The target is an outer membrane protein from Vibrionaceae that contains a beta-barrel domain, and the sequence shown may be only one domain of it. The binder is a helical minibinder of 86 residues.

Target sequence: MRVSKMKKLHLVLAIATLFSANTFANNIHLSPEVKIGPYGGFGIQAGVTDALGFDAAYLSYGRTVYSSSTYDETIDSYRFGVQHMFGASQIHGLQLEVGFADYDGKKTSKSETTKERALGSSIGASYVFQATDQLGLRAGVDLNYFPMSDTYIPYDLATNFNLGMTFTF

Starting binder: SALKEYLEEAKKILIPIFEEMISYAENTDMVIPKAMLDSMKYVLKKLKEDLSLEEDIFIVATGYLLTLVYNNMYYYNKREKEDAEN

In silico complex, binder last:
Amino acid sequence: MRVSKMKKLHLVLAIATLFSANTFANNIHLSPEVKIGPYGGFGIQAGVTDALGFDAAYLSYGRTVYSSSTYDETIDSYRFGVQHMFGASQIHGLQLEVGFADYDGKKTSKSETTKERALGSSIGASYVFQATDQLGLRAGVDLNYFPMSDTYIPYDLATNFNLGMTFTF
Amino acid sequence: SALKEYLEEAKKILIPIFEEMISYAENTDMVIPKAMLDSMKYVLKKLKEDLSLEEDIFIVATGYLLTLVYNNMYYYNKREKEDAEN
């Protein structure tokens, strides 16, 4: 309990420090998305523009759910990402994200229910089209890697296609 | 350049893979979003074109990423069919 509470406080302070260092000098980057795979999901990016030598730097959270008569599976992703816009026009860009994924799966067959939990790696990549100074559209993919023996995932990658909008204030 | 030659070899590998993936998705009951299938067809068209180095990098990279997502969807479709049979 106390060790977990102290870790949560340190994480909150680290996040607050990161945003505090740049939030008043820079514009805000907020980007919701839908995740399209075997079943649906969502994500959100929150960060600041013109940070760390990139056009944006942000933290990203995502959740996807796979649900069938046999499987109930959830993947939560926690990533750090950057956005770079190309050329003088700043119309086209790329996002790259790295972080972790948390798998929680349940398999129910006939007379038995079993569970699997795993921590894995998560990478994301997106193309950005900047439609206006404040609105971007993005399309991309997630790549979540887990050891297959630790999940019900039928492949060592769990992937999703992402469509999102990026707001800059 | 050596990078350009490498990308041309990658295209030779990806083209038949994309042709097979698209054919399977169109001729079976595979669950795949139409937007993804359309993106795969666009990438296949571009893989067959003589593009600039920068365009080749983008198209080959996108082709690899779409292959990974497609394979994932394929295996989820297979898992569901196998479990429905049992």
């Amino acid at each position: 309990m106390r060790v977990s509470k102290m870790k949560k406080l340190h994480l909150v302070l680290a996040i607050a420090t990161l945003f505090s260092a740049n939030t008043f000098a820079n514009n805000i980057h907020l980007s919701p998305e839908v995740k399209i795979g075997p079943y649906g999901g969502f994500g959100i990016q929150a960060g600041v523009t013109d940070a760390l030598g990139f056009d944006a730097a942000y933290l990203s959270y995502g959740r996807t759910v796979y649900s069938s008569s046999t499987y109930d599976e959830t993947i939560d992703s926690y990533r750090f990402g950057v956005q770079h816009m190309f050329g003088a026009s700043q119309i086209h860009g790329l996002q790259l994200e790295v972080g972790f994924a948390d798998y929680d799966g349940k398999k129910t067959s006939k007379s038995e229910t079993t569970k699997e939990r795993a921590l894995g790696s998560s990478i994301g990549a997106s193309y950005v089209f900047q439609a206006t100074d404040q609105l971007g559209l993005r399309a991309g993919v997630d790549l979540n890697y887990f050891p297959m023996s630790d999940t019900y995932i039928p492949y060592d990658l769990a992937t999703n296609f992402n469509l999102g909008m990026t707001f800059t204030f | 350049s050596a990078l350009k030659e490498y990308l041309e070899e990658a295209k030779k590998i990806l083209i038949p893979i994309f042709e097979e993936m698209i054919s399977y998705a169109e001729n079976t009951d595979m669950v795949i979003p139409k937007a993804m299938l359309d993106s795969m067809k666009y990438v296949l068209k571009k893989l067959k074109e003589d593009l600039s180095l920068e365009e080749d990098i983008f198209i080959v990279a996108t082709g690899y990423l779409l292959t990974l997502v497609y394979n994932n969807m394929y295996y989820y479709n297979k898992r569901e069919k196998e479990d429905a049979e049992n």

The site spans several strands and their adjoining loops. At the start, the binder's helix 3 lay along it, running from the target's hydrophobic V141, L143 and L157, past P38 and P154, to a more polar region around Y66, S68, Y71 and E73. All structures and binding outcomes here are computed predictions, and none was measured in an assay. Each variant was made from and compared with the template, meaning the best design up to that point.

## Variant 1: position 69

V69→I, in helix 3, scored below the starting design. The valine had only grazed the target's T159, and with isoleucine the binder could not be placed reliably. So light a contact does not explain why one extra carbon mattered.

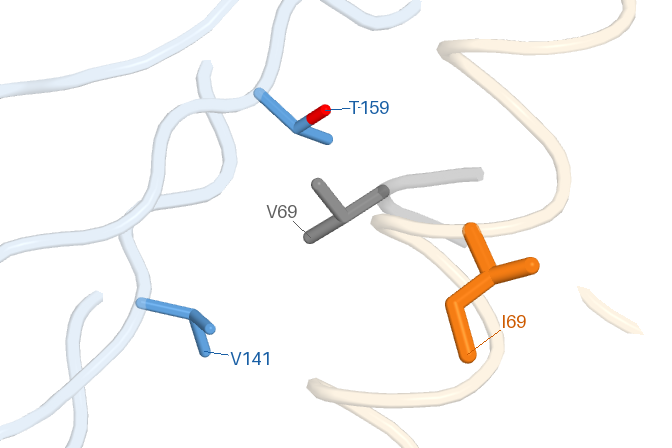
V69→I, with the old side chain in gray, the new one in orange and target residues V141 and T159 in blue. Only one of the repeated predictions is pictured each time, with dashes for its possible hydrogen bonds; the text follows the consensus of the predictions, so the two can differ.

## Variant 2: position 79

R79→F, further along helix 3, also scored below the start. The arginine had rested against the target's Y71 and P154, formed a salt bridge with E73 and hydrogen bonded to the backbone of Y152. Phenylalanine can make neither polar interaction, which may be why its predicted placement was uncertain.

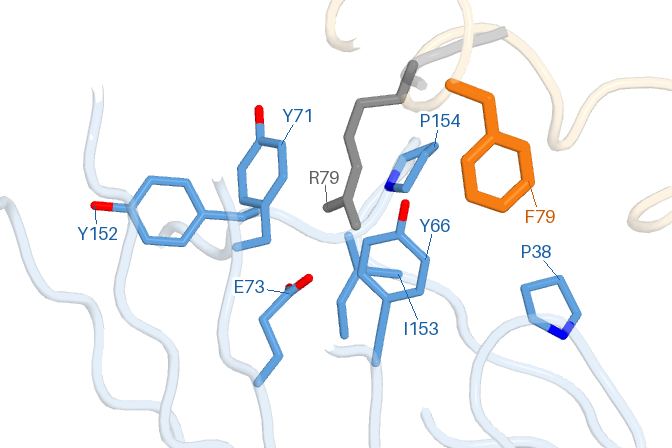
R79→F beside target residues Y71, E73, Y152 and P154.

## Variant 3: position 73

M73→Y in helix 3 scored above the start and became the template. Methionine had touched the target's loop at G37. Tyrosine kept that contact, extended it to P38 and hydrogen bonded to the G37 backbone, while the binder's M36 gained contact with the target's F161. Glycine leaves its backbone accessible, which probably suits a flat ring tipped with a hydroxyl.

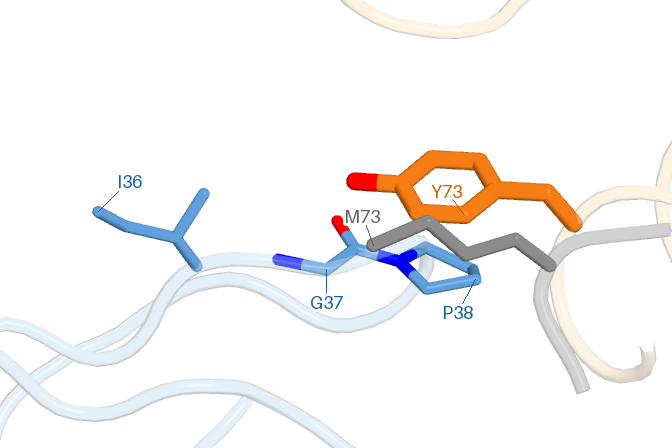
M73→Y beside target residues I36, G37 and P38.

## Variant 4: positions 66, 68, 80 and 83

Together, L66→Y, L68→S, E80→K and D83→P scored far below the template, and no dependable complex was predicted. The leucines had covered the target's F161 and L143, respectively. The binder's E80 had hydrogen bonded to the target's Y66 and S68, and D83 to its Y71. Serine gives up hydrophobic surface, lysine reverses a charge and proline tends to break helices, but no single mutation can be blamed.

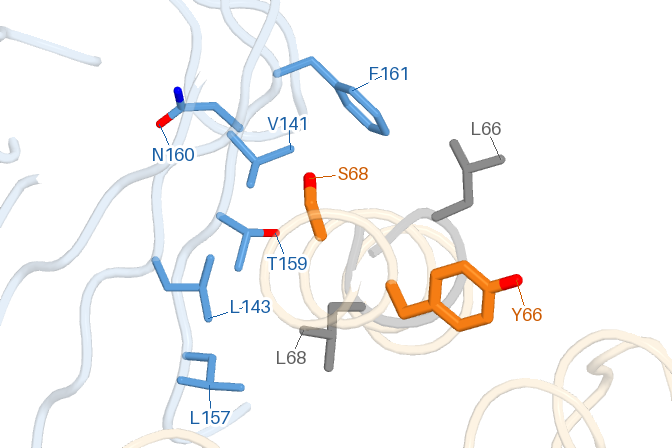
L68→S and L66→Y near target residues L143, L157 and F161.

## Variant 5: position 79

With R79→Y, the design scored far below the template and had no well-defined position on the target. Tyrosine can donate a hydrogen bond, but it lacks the positive charge that had paired with the target's E73, a likely part of the loss.

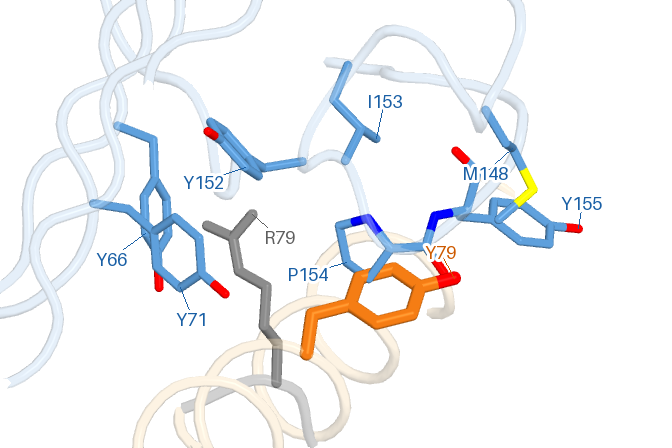
R79→Y laid onto the template's pose, near target residues Y71, Y152 and P154.

## Variant 6: position 76

The helix 3 mutation Y76→E scored far below the template. Tyrosine had nestled among the target's P38, Y39, Y66, I153 and P154, with a hydrogen bond to Y39. The glutamate variant could not be placed with confidence, plausibly because burying a charge among these largely nonpolar side chains is costly.

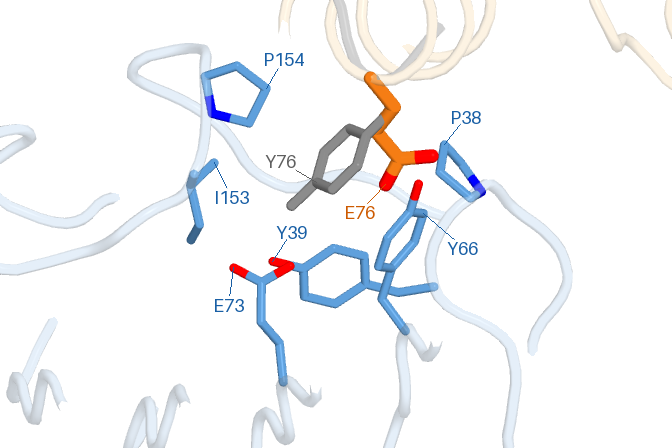
Y76→E laid onto the template's pose, among target residues P38, Y39, Y66, I153 and P154.

## Variant 7: position 73

Y73→V scored far below the template, leaving the binding mode unresolved. Valine is probably too short to cover the target's G37 and P38 as tyrosine had, and its side chain cannot hydrogen bond. Its branching next to the backbone is also unfavorable in a helix.

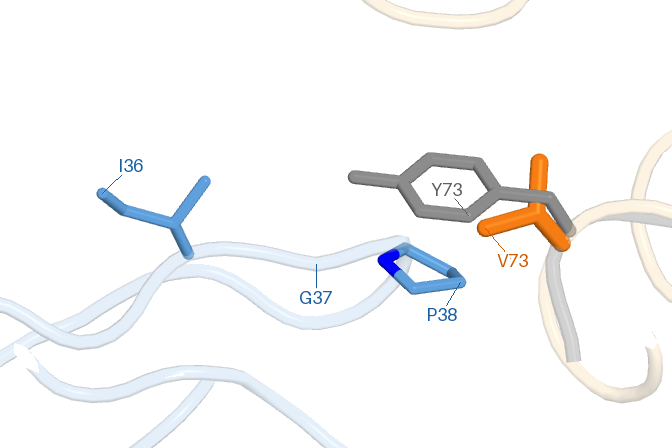
Y73→V laid onto the template's pose, beside target residues I36, G37 and P38.

## Variant 8: positions 68, 75, 79 and 86

The combination of L68→M, Y75→M, R79→Y and N86→D scored far below the template and gave no trustworthy complex. The binder's L68 had contacted the target's L143, Y75 had lain against its P154 and Y155, and the terminal N86 had only brushed its K110. R79→Y alone had already caused a large drop, so the result says little about the other mutations.

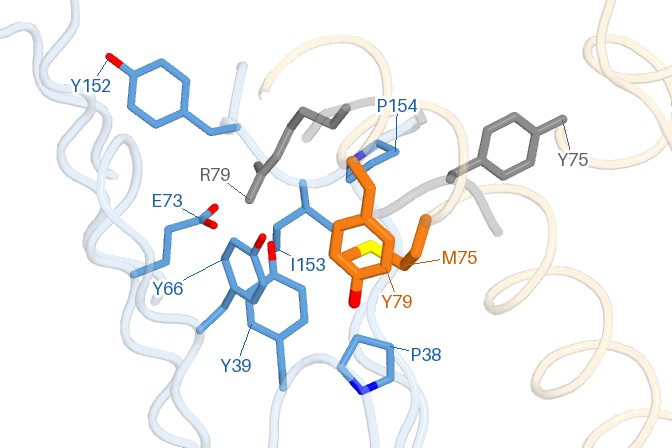
R79→Y and Y75→M near target residues E73, Y152, I153 and P154.

## Variant 9: position 79

R79→H scored far below the template, with the binder's placement uncertain. Histidine is shorter than arginine and mostly uncharged at neutral pH, so it probably could not link the target's E73 and the Y152 backbone.

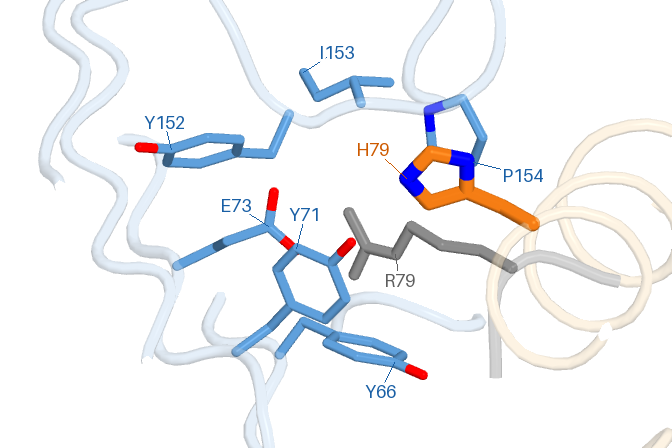
R79→H laid onto the template's pose, near target residues Y71, E73 and Y152.

## Variant 10: position 72

N72→L, in the middle of helix 3, scored far below the template. Asparagine had fitted against the target's P38, A158 and T159, hydrogen bonding to the backbone of L157 and T159 and to the T159 side chain. Leucine, though similar in size, yielded no reliable complex. The amide's pairing with the target strand is the likely difference.

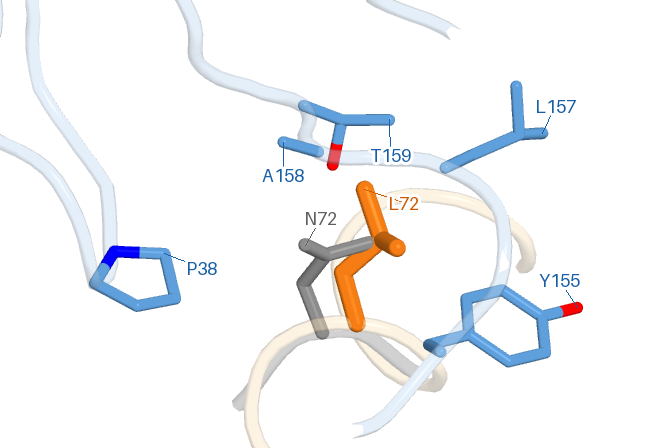
N72→L laid onto the template's pose, beside target residues P38, L157, A158 and T159.

## Variant 11: position 79

R79→F, now made on the template carrying Y73, scored far below it. Again no convincing arrangement was predicted. The binder's improved contact with the target's G37 loop apparently could not make up for losing arginine's salt bridge and hydrogen bond.

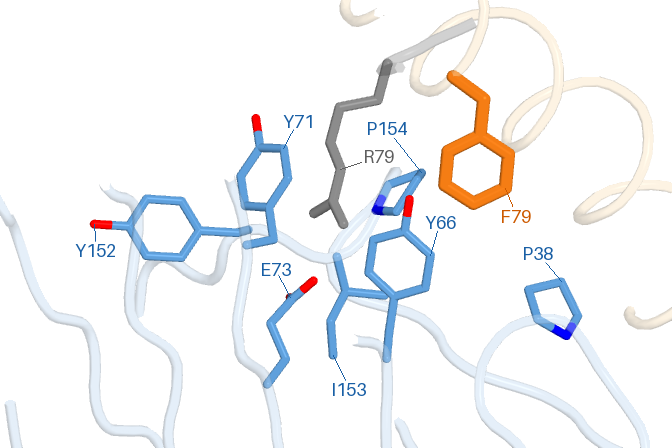
R79→F among target residues Y66, Y71, E73, Y152 and P154.

## Variant 12: position 66

L66→F in helix 3 scored above the template and was carried forward. Both side chains lay against the target's F161, but an aromatic ring may offer that phenylalanine a broader, better-matched surface. The backbone of the binder's L68 also gained a hydrogen bond to the target's T159.

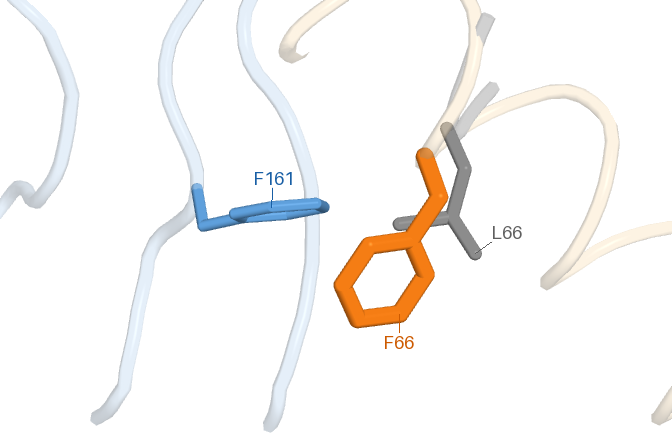
L66→F beside target residue F161.

## Variant 13: position 65

L65→A, one residue earlier in the helix, scored far above the template and was kept. Alanine still touched the target's V141, as leucine had. Elsewhere, the binder's L68 gained packing against the target's T159, while the binder's N71 lost contact with Y155 on the target and Y76 lost its hydrogen bond to the target's Y39. The smaller side chain may have let the helix settle more comfortably on the strands, though the contacts alone do not explain so large a gain.

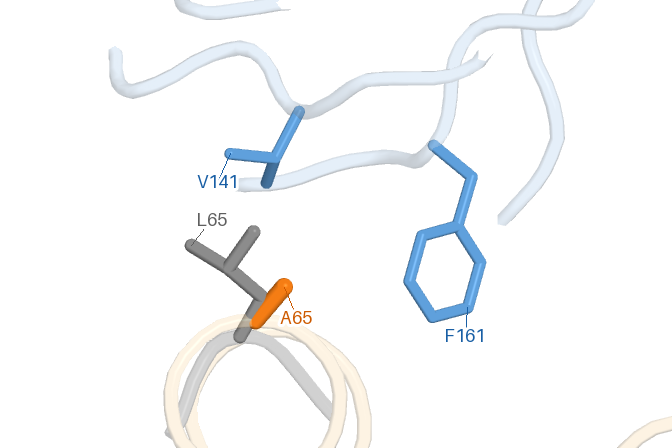
L65→A near target residues V141 and F161.

## Variant 14: positions 16, 55, 76 and 83

As a group, P16→K, E55→D, Y76→L and D83→E scored above the template, and all four were carried forward. Binder positions 16, in helix 1, and 55, in helix 3, had no persistent contact with the target before or after. L76 retained tyrosine's contacts with the target's P38, Y39, Y66 and P154, but not I153. The longer E83 kept the hydrogen bond and packing with the target's Y71, reached T70 and added a salt bridge to K107.

Elsewhere, the binder's E80 gained packing against the target's Y66, while the binder's N72 and Y73 lost their hydrogen bonds to the target's T159 side chain and G37 backbone, respectively. The new salt bridge or the removal of a helical proline could have helped, but neither was tested alone.

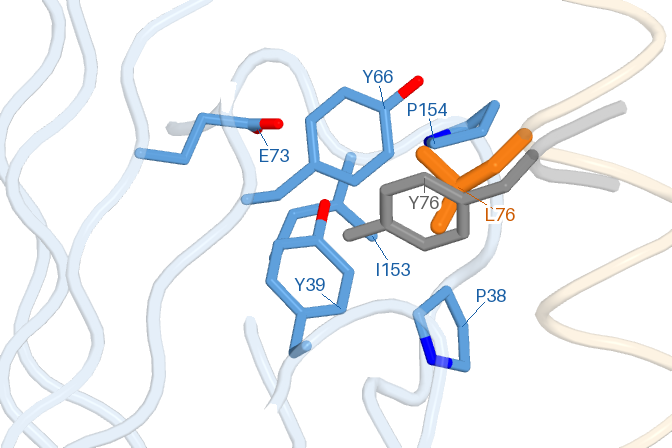
Y76→L among target residues P38, Y39, Y66, I153 and P154.

## Variant 15: positions 69, 72, 79 and 83

A variant with V69→I, N72→Q, R79→L and E83→W scored far below the template. I69 kept valine's contacts with the target's T159, N160 and F161. Q72 still hydrogen bonded to the target backbone at T159, but no longer at L157. L79 touched only the target's Y71, and W83 traded the Y71 contacts and K107 salt bridge for a hydrogen bond to the target's T70 and packing against T70, K107 and S109.

The binder shifted, and its M36, A65 and L68 came away from the target's F161, V141 and L143. The lost polar interactions may have held the helix in register, although the mutations' effects cannot be separated.

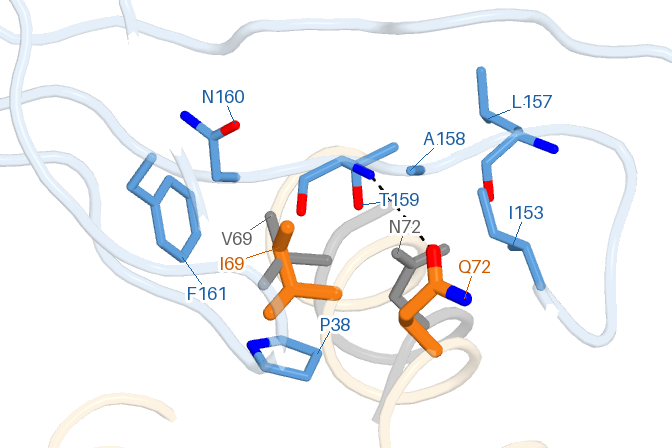
N72→Q and V69→I near target residues P38, L157, T159, N160 and F161.

## Variant 16: position 79

R79→D scored far below the template and could not be positioned reliably. Aspartate lacks arginine's reach and would bring a negative charge toward the target's E73, probably replacing attraction with repulsion.

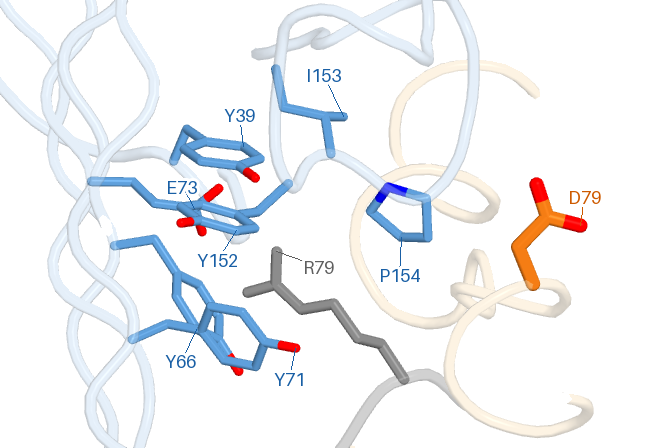
R79→D laid onto the template's pose, near target residues Y71, E73, Y152 and P154.

## Variant 17: position 73

Y73→L scored below the template. Leucine held on to the target's P38 but not G37, and the binder's M36 lost contact with the target's F161. Tyrosine no longer hydrogen bonded to G37 in this template, so its advantage probably lay in the ring's wider coverage of the loop.

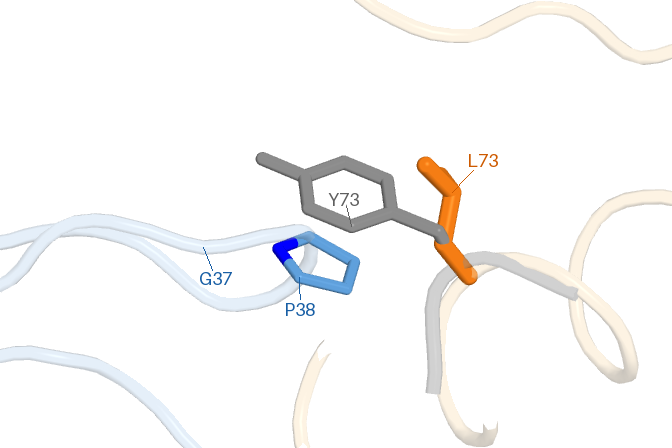
Y73→L beside target residues G37 and P38.

## The best design

Variant 14 was the best overall. It scored far above the start, and its interface was predicted with confidence. It carried P16→K, E55→D, L65→A, L66→F, M73→Y, Y76→L and D83→E.

Final binder: SALKEYLEEAKKILIKIFEEMISYAENTDMVIPKAMLDSMKYVLKKLKEDLSLEDDIFIVATGYAFTLVYNNYYYLNKREKEEAEN

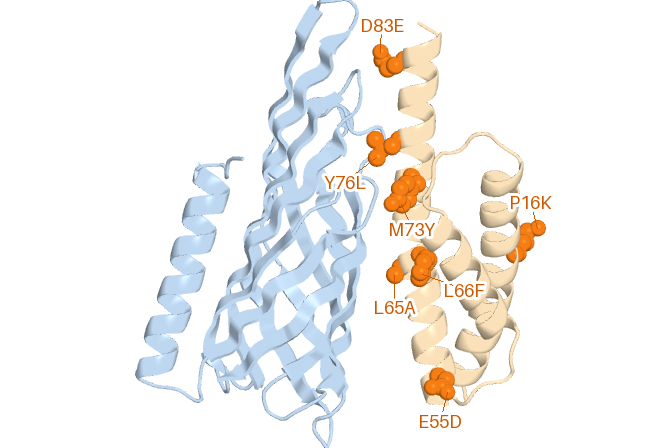
The whole final complex, with the target in pale blue, the binder in pale orange and side chains that differ from the start as orange spheres.

## What the target wants

The predictions favor a long helix that is hydrophobic over the target's V141, L143 and F161 and charged toward its E73 and K107. At the hydrophobic end, they favor a small alanine at binder position 65 and an aromatic ring at 66, alongside L68 and V69. The binder's M36 and F58 extend this surface to the target's F161 and Y127.

In the middle, they favor asparagine at binder position 72 to pair with the strand backbone, tyrosine at 73 to cover the target's G37 and P38, and a hydrophobic side chain at 76, with Y75 lying against the target's P154 and Y155. At the polar end, the binder's R79 scored above every replacement tried. Its E80 and E83 supply hydrogen bonds and a salt bridge, though neither position was varied alone.

The predictions argue against replacing the binder's R79, or placing leucine at 72, glutamate at 76, isoleucine at 69 or a smaller aliphatic side chain at 73.